The starting design is a nanobody that sits against a ReIE-like toxin, using framework residues as well as all three of its CDR loops.

Target sequence: MKFELNITPGAKKGIAKIRKSGDRGKLKQVEKALTQLAEDPAYPSLHTHRMKPEPRFNNRDDLWISYVRIGPGGERILWSYGEQEGEVKVLDVEYVGRHID

Starting nanobody: EVQLVESGGGLVQAGGSLRLFCAASGFTFGDDNTAWLRQAPGKRREWVALIIEEDFTLYAKSVKDRFTISRDNAKNTVSLQMNSLKPEDTAIYFCAKRLYSSDGSYISWGQGTQVTVSS

Modelled complex:
Amino acid sequence: MKFELNITPGAKKGIAKIRKSGDRGKLKQVEKALTQLAEDPAYPSLHTHRMKPEPRFNNRDDLWISYVRIGPGGERILWSYGEQEGEVKVLDVEYVGRHID
Amino acid sequence: EVQLVESGGGLVQAGGSLRLFCAASGFTFGDDNTAWLRQAPGKRREWVALIIEEDFTLYAKSVKDRFTISRDNAKNTVSLQMNSLKPEDTAIYFCAKRLYSSDGSYISWGQGTQVTVSS
């Protein structure tokens, strides 16, 4: 495993929403995707790509999107490379959830 | 003043079990992210398990289904139950918590506890 995941409050809220919905299958898919992300952000099933800046995320240009499941209605993981803390490499996971218009 | 202290390490034969504990002083774990990491001789520190919320847990593939992270808020501890131990699980195990402040966040961790698995 290459990275520790920093599950920020925003991402934690999204995971909690899925857990409270009772959809255990989706929660397991999120677990798998986060595990893959921690192993290798370029893992093929994640379909990782850079997010275009948008005002909702303060026009940040350092955000990446990875997918829990490809297809309509699938959850996304928004993240950035975090600062290394000592010997530990970190990914900052900022959002887990569906895309909202 | 925020301190994490790991305990429960020791020598065990392959196939055996150990339970590690992480005690906190100066703060309460609550529902915050808490992780176990480990560092084997000559290797980088690696992530082992993470618990967030009441029962959302993540495990590295190498330990999935053998290790269980849990939290006991009444005792203000986080623990790692390690079953079916293998020699490759030999490492110093660290408990870590991410703390947030107005300046951002940082990882707090303890001194570690040695686990040695003999064949």

Numbering runs sequentially along each chain and follows no antibody scheme. The binder's CDR2 faces the target's helices: Glu53 and Asp55 form salt bridges with target Arg19, while Phe56 and Leu58 lie against a patch around target Leu34. From CDR3, Arg98 and Tyr100 hydrogen-bond to target Asn6, and Arg98 also pairs with target Glu85. In the framework, Trp47 rests on target Met1, and Leu37 and Trp109 cover target Val88.

All structures and shifts in binding described here come from computation, not measurement. Each variant is compared with the parent sequence, meaning the best design up to that point.

## Variant 1: Leu50Gly and Asp55Glu

With Leu50Gly and Asp55Glu in CDR2, computed binding goes down. In the parent sequence, Leu50 only grazes target Ile7, and Asp55 pairs with target Arg19. The variant cannot be placed reliably on the target. Glycine may loosen the start of CDR2, or the longer glutamate may misplace the charge, but the two effects cannot be separated. Neither change is kept.

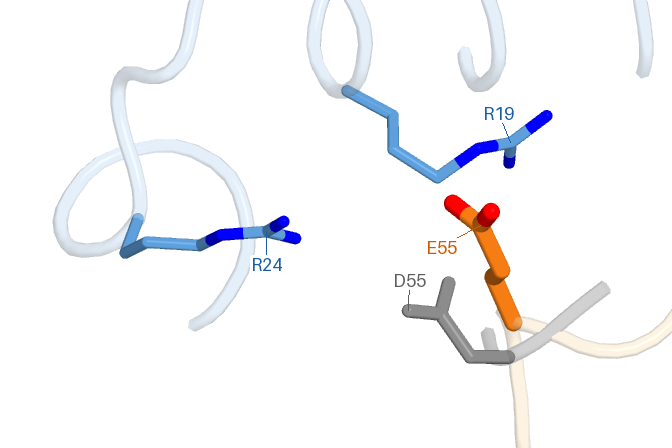
Asp55Glu near target Arg19 and Arg24, with the old side chain in gray, the new one in orange and target residues in blue. These views use one predicted model apiece and draw its polar contacts as dashes; some don't hold up in repeat predictions, and the text doesn't count them.

## Variant 2: Tyr106Phe

Tyr106Phe, in CDR3, leaves computed binding about the same. Either ring makes only glancing contact with target Glu85, so the tyrosine hydroxyl appears to contribute little. The parent sequence keeps Tyr106.

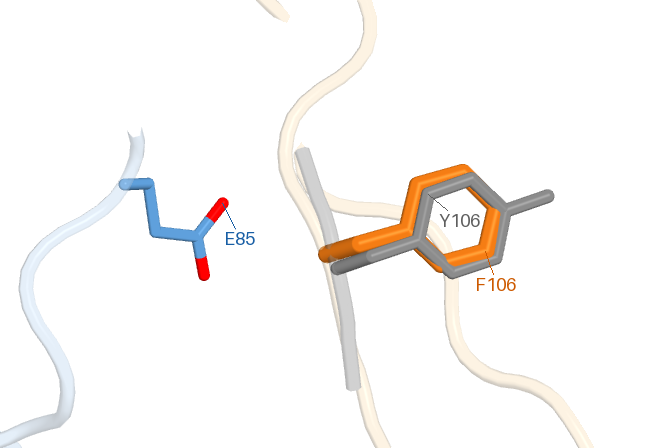
Tyr106Phe beside target Glu85.

## Variant 3: Asp55Leu and Leu58His

Together, the CDR2 changes Asp55Leu and Leu58His are predicted to destabilize the complex. Leucine cannot replace the salt bridge from Asp55 to target Arg19, and histidine puts a polar ring where Leu58 lay against target Glu31 and Leu34. Either could be costly, though the variant gives no dependable structure to inspect. Both are dropped.

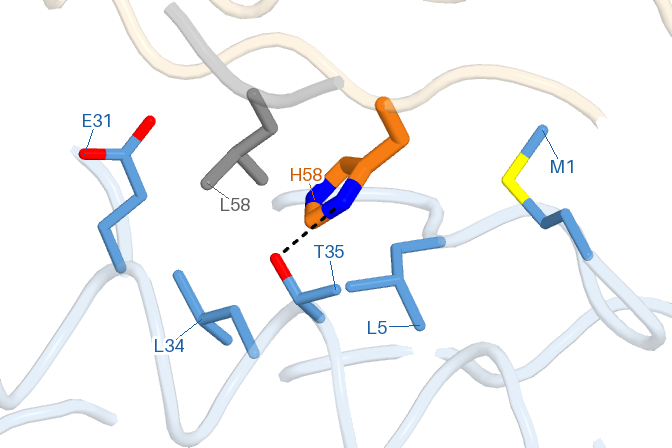
Leu58His among target Met1, Leu5, Glu31, Leu34 and Thr35.

## Variant 4: Leu58Met and Arg98Asp

Computed binding falls when Leu58Met in CDR2 is combined with Arg98Asp in CDR3. Arg98 had a hydrogen bond to target Asn6 and a salt bridge to target Glu85, which aspartate might instead repel. Methionine stays hydrophobic but may fit target Glu31 and Leu34 less neatly than leucine. The new arrangement is too uncertain to assign blame, and the parent sequence stands.

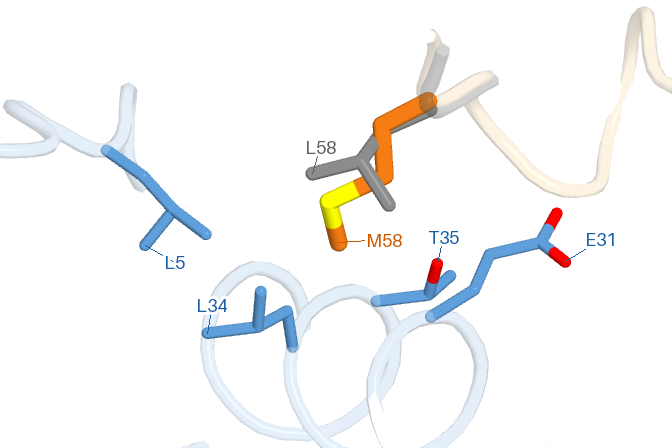
Leu58Met, overlaid on the parent's pose, near target Leu5, Glu31, Leu34 and Thr35.

## Variant 5: Ile52Tyr and Tyr59Gln

This variant carries Ile52Tyr and Tyr59Gln, both in CDR2, and its computed binding goes down. Ile52 had a hydrophobic contact with Ile7 on a target strand, whereas Tyr59 merely brushed target Thr35. Crowding by the bulky new tyrosine is plausible, but the changes come together and the new contacts are unresolved. Neither is carried forward.

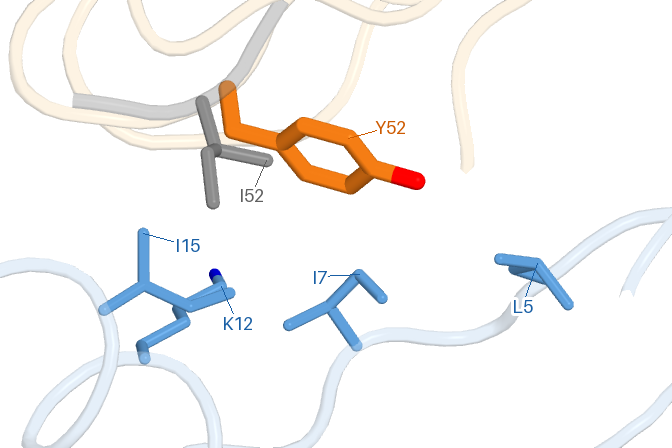
Ile52Tyr with target Leu5, Ile7, Lys12 and Ile15.

## Variant 6: Phe56Leu

The single CDR2 change Phe56Leu is predicted to stabilize the complex. Phenylalanine lay against target Ile15, Leu27, Glu31 and Leu34; leucine retains Ile15 and Leu27. Hydrogen bonds involving the backbone appear from binder Thr57 to target Glu31 and from binder Lys61 to target Glu39, while binder Leu58 and Lys64 lose their hold on Glu31. The smaller hydrophobic side chain may let the loop settle better against the helices. Leu56 enters the parent sequence.

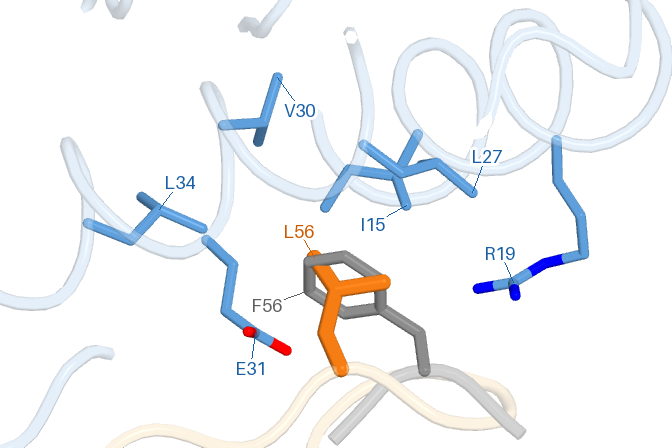
Phe56Leu with nearby target residues, including Ile15, Leu27, Glu31 and Leu34.

## Variant 7: Phe29Ser

Computed binding is essentially unchanged by Phe29Ser in CDR1. Neither side chain touches the target consistently, and the loss of packing between binder Asn33 and target Ile7 has no evident cost. Phe29 stays.

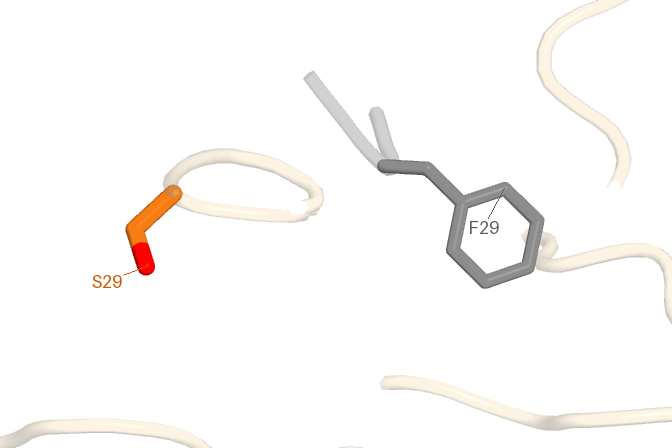
Phe29Ser, with the old binder overlaid on the new pose and no target residue close enough to draw.

## Variant 8: Tyr106Ser and Ile107Leu

Making Tyr106Ser and Ile107Leu together in CDR3 sends computed binding up. Position 106 still only skims target Glu85. Leu107, like isoleucine before it, lies against target Glu4 and Glu85 and makes a backbone hydrogen bond to the latter. These unchanged contacts do not explain the gain. Both changes are carried forward.

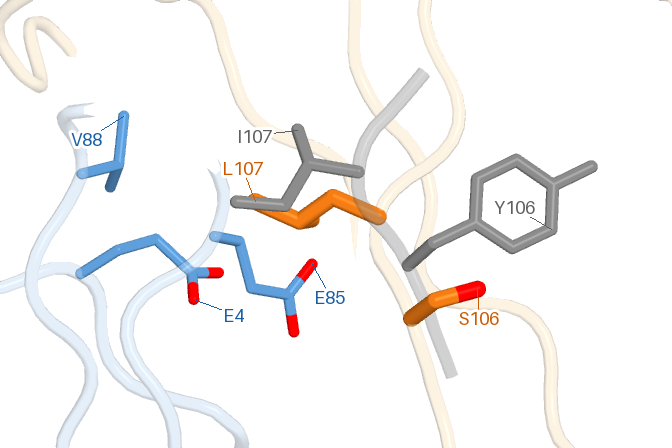
Ile107Leu and Tyr106Ser near target Glu4, Glu85 and Val88.

## Variant 9: Tyr59Ile and Ser101Gly

Tyr59Ile in CDR2 and Ser101Gly in CDR3 are jointly predicted to stabilize the complex. Position 59 remains in marginal contact with target Thr35, and position 101 has no lasting contact before or after. Elsewhere, binder Trp47 gains a backbone-to-backbone hydrogen bond with target Met1, and binder Leu58 now also meets Met1, although Leu107 stops packing against target Glu85. The benefit may therefore be indirect, through better seating of the target's N-terminus. Both changes join the parent sequence.

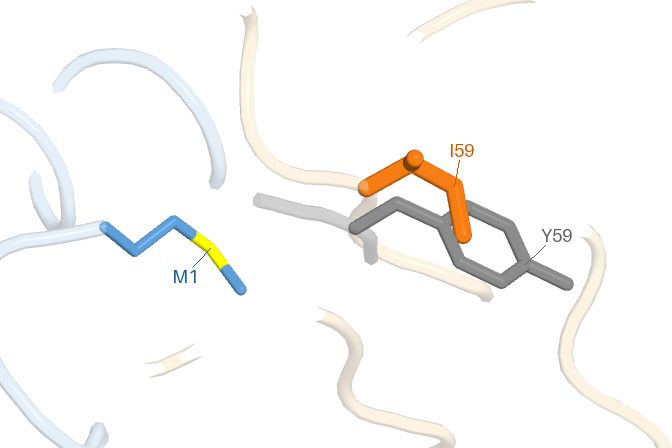
Tyr59Ile shown with target Met1.

## Variant 10: Gly101Ser and Leu107Ile

Gly101Ser and Leu107Ile restore two original CDR3 residues, and computed binding goes down. Ser101 finds no steady partner, while Ile107 keeps the backbone hydrogen bond to target Glu85 and adds packing against it and target Glu4. However, binder Asp31 loses its salt bridge and backbone hydrogen bond to target Lys12, and binder Glu53 no longer rests against target Arg19. Distant losses may outweigh the local gain. Gly101 and Leu107 are retained.

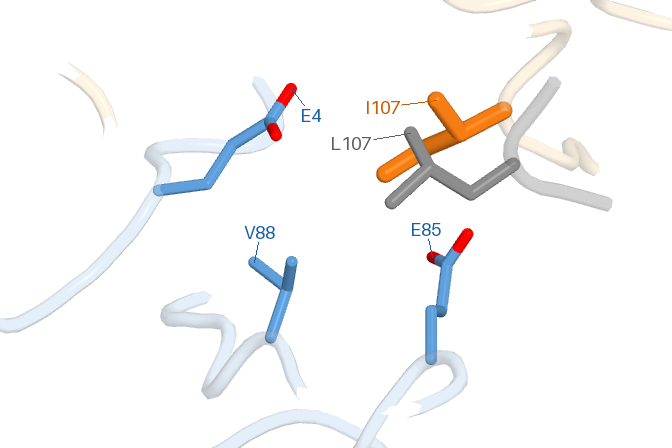
Leu107Ile beside target Glu4, Glu85 and Val88.

## Variant 11: Leu58Ile

On its own, Leu58Ile in CDR2 lowers computed binding. Leucine reaches target Met1, Leu5, Leu34 and Thr35, whereas isoleucine reaches only Leu34 and Thr35. The hydrogen bond between binder Trp47 and target Met1 also disappears, and new framework contacts with target Glu87 and Val88 apparently do not compensate. Branching closer to the backbone seems to leave isoleucine the wrong shape to span this site. Leu58 stays.

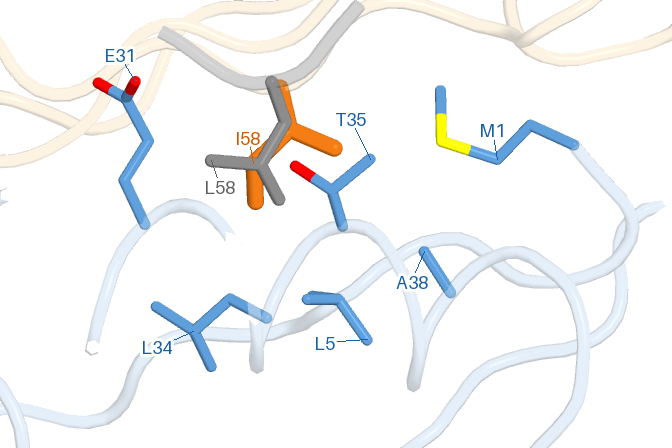
Leu58Ile among target Met1, Leu5, Glu31, Leu34, Thr35 and Ala38.

## Variant 12: Leu58Tyr and Ser106Asn

Combining Leu58Tyr in CDR2 with Ser106Asn in CDR3 is predicted to destabilize the complex greatly. No trustworthy bound arrangement emerges. Since Ser106 hardly touched target Glu85, the likelier cause is a large ring in the space leucine filled between target Met1, Leu5, Leu34 and Thr35, though this pairing cannot prove it. Both changes are discarded.

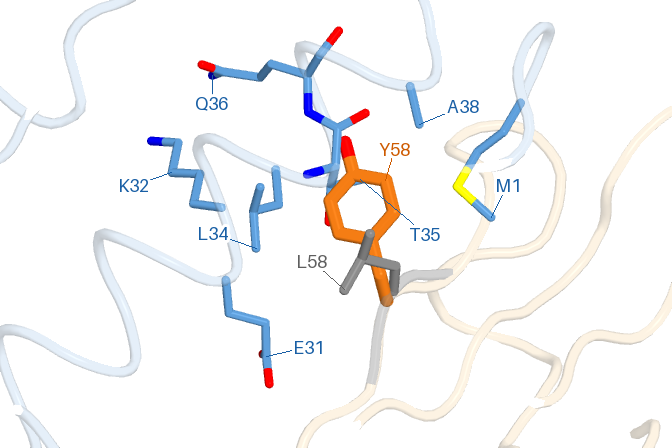
Leu58Tyr, overlaid on the parent's pose, with target residues including Met1, Glu31, Leu34 and Thr35.

## Variant 13: Tyr100Leu and Leu107Asp

With Tyr100Leu and Leu107Asp in CDR3, computed binding drops sharply. Leu100 touches target Asn6 but cannot make tyrosine's hydrogen bond to it. Asp107 loses steady contact altogether, including the backbone bond to target Glu85, perhaps because target Glu4 and Glu85 repel it. Salt bridges from binder Asp31 to target Lys12 and binder Glu54 to target Arg19 also vanish. Either change could contribute, and neither is kept.

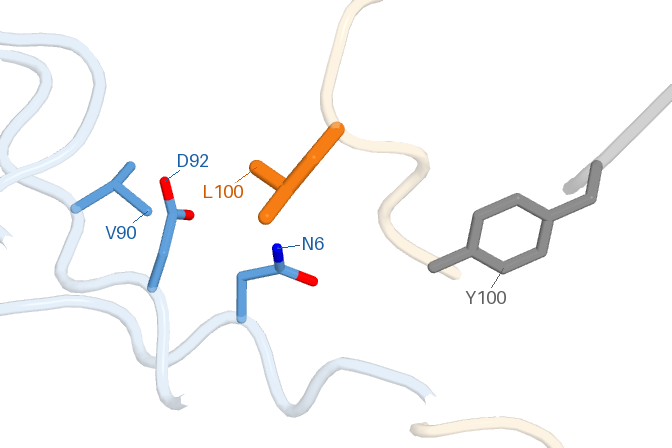
Tyr100Leu near target Asn6, Val90 and Asp92, with the old binder overlaid on the new pose.

## Variant 14: Leu58Asn

Leu58Asn alone is predicted to destabilize the complex severely. Asparagine is close to leucine in size but polar, and probably pays to shed its water beside target Met1, Leu5 and Leu34. That remains an inference, because the variant has no well-defined placement. The parent sequence is unchanged.

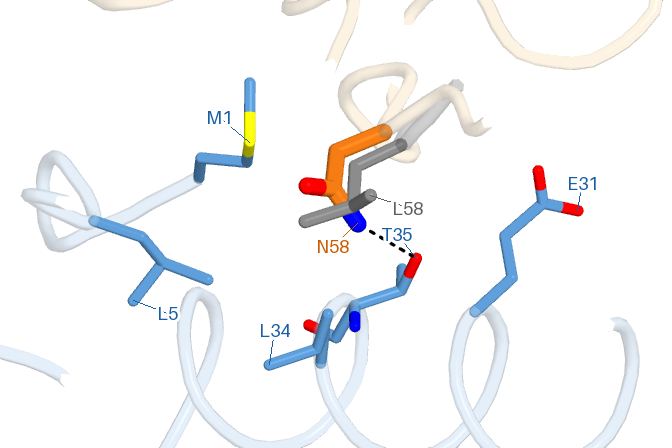
Leu58Asn with target Met1, Leu5, Glu31, Leu34 and Thr35.

## Variant 15: Thr34Ser

Computed binding goes up with Thr34Ser in the binder's CDR1. Neither residue holds a contact with the target, so removing the methyl group presumably acts through neighbors. Binder Asn33 gains a hydrogen bond to target Glu4, and binder Arg45 and Leu50 come to rest on target Val88 and Met1, respectively. In exchange, binder Asp31 releases target Lys12, and binder Glu53 loses its packing against target Arg19. Ser34 is carried forward.

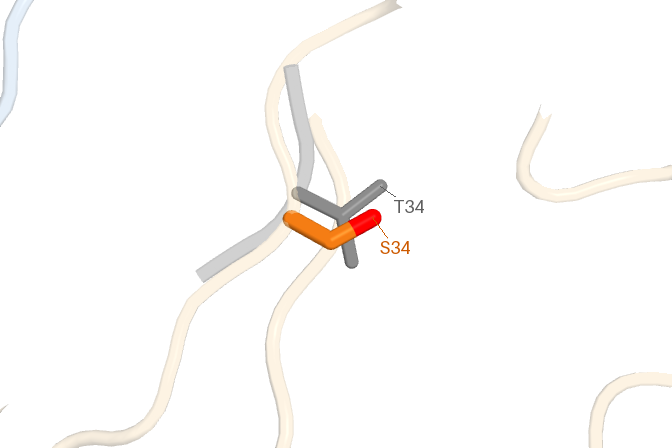
Thr34Ser, with no target residue near enough to be shown.

## Variant 16: Asp55Gly

Asp55Gly in CDR2 brings computed binding down steeply. The salt bridge from this position to target Arg19 gives way to a faint contact with target Glu31. Among other shifts, binder Asn33 loses its bond to target Glu4, and binder Arg44 approaches the like-charged target Lys89. Both the missing charge and glycine's flexibility may unsettle the interface. Asp55 is retained.

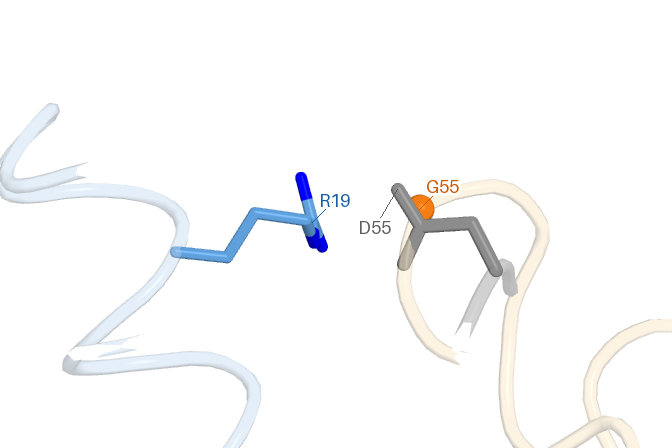
Asp55Gly beside target Arg19.

## The resulting design

The best design overall comes from variant 15 and carries Thr34Ser, Phe56Leu, Tyr59Ile, Ser101Gly, Tyr106Ser and Ile107Leu. Its predicted binding is far better than that of the starting design, and its interface is modelled with confidence.

Final sequence: EVQLVESGGGLVQAGGSLRLFCAASGFTFGDDNSAWLRQAPGKRREWVALIIEEDLTLIAKSVKDRFTISRDNAKNTVSLQMNSLKPEDTAIYFCAKRLYGSDGSSLSWGQGTQVTVSS

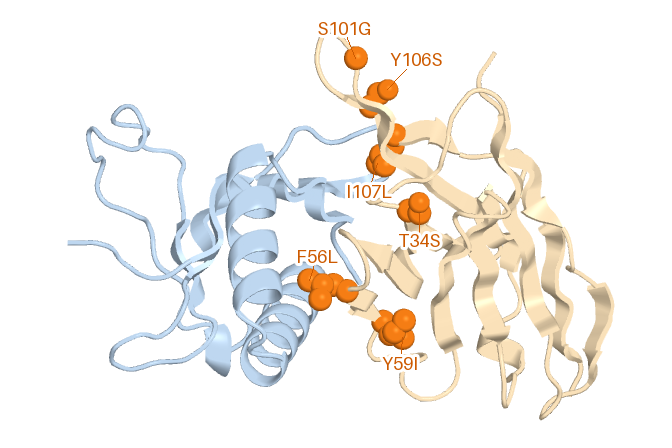
The whole final complex, with the target in pale blue, the binder in pale orange and side chains that differ from the start as orange spheres.

## What this target wants from a binder

The predictions favor a CDR2 that combines acidic residues with moderately sized hydrophobic ones. Binder Glu54 and Asp55 pair with target Arg19, while Glu53, joined by Asp32 from CDR1, pairs with target Lys12. Leucine is preferred to phenylalanine at binder position 56, and to isoleucine or asparagine at 58, where it spans target Met1, Leu5, Leu34 and Thr35. Binder Ile52 covers target Ile7.

Beyond CDR2, the favored design meets target Glu4 and Glu85 with the positive charge of Arg98 and the uncharged Leu107. Framework Trp47 holds the target's N-terminus and, with Trp109, covers target Val88, although neither tryptophan was varied. Small residues at binder positions 34, 101 and 106 accompany predicted gains, with only Ser34 tested alone.

The clearest things to avoid are glycine in place of Asp55 and a polar or differently branched residue in place of Leu58. With less certainty, because they came in paired changes, the predictions also disfavor bulky rings at 52 and 58, acidic residues at 98 and 107, and loss of the hydrogen-bonding side chain at 100.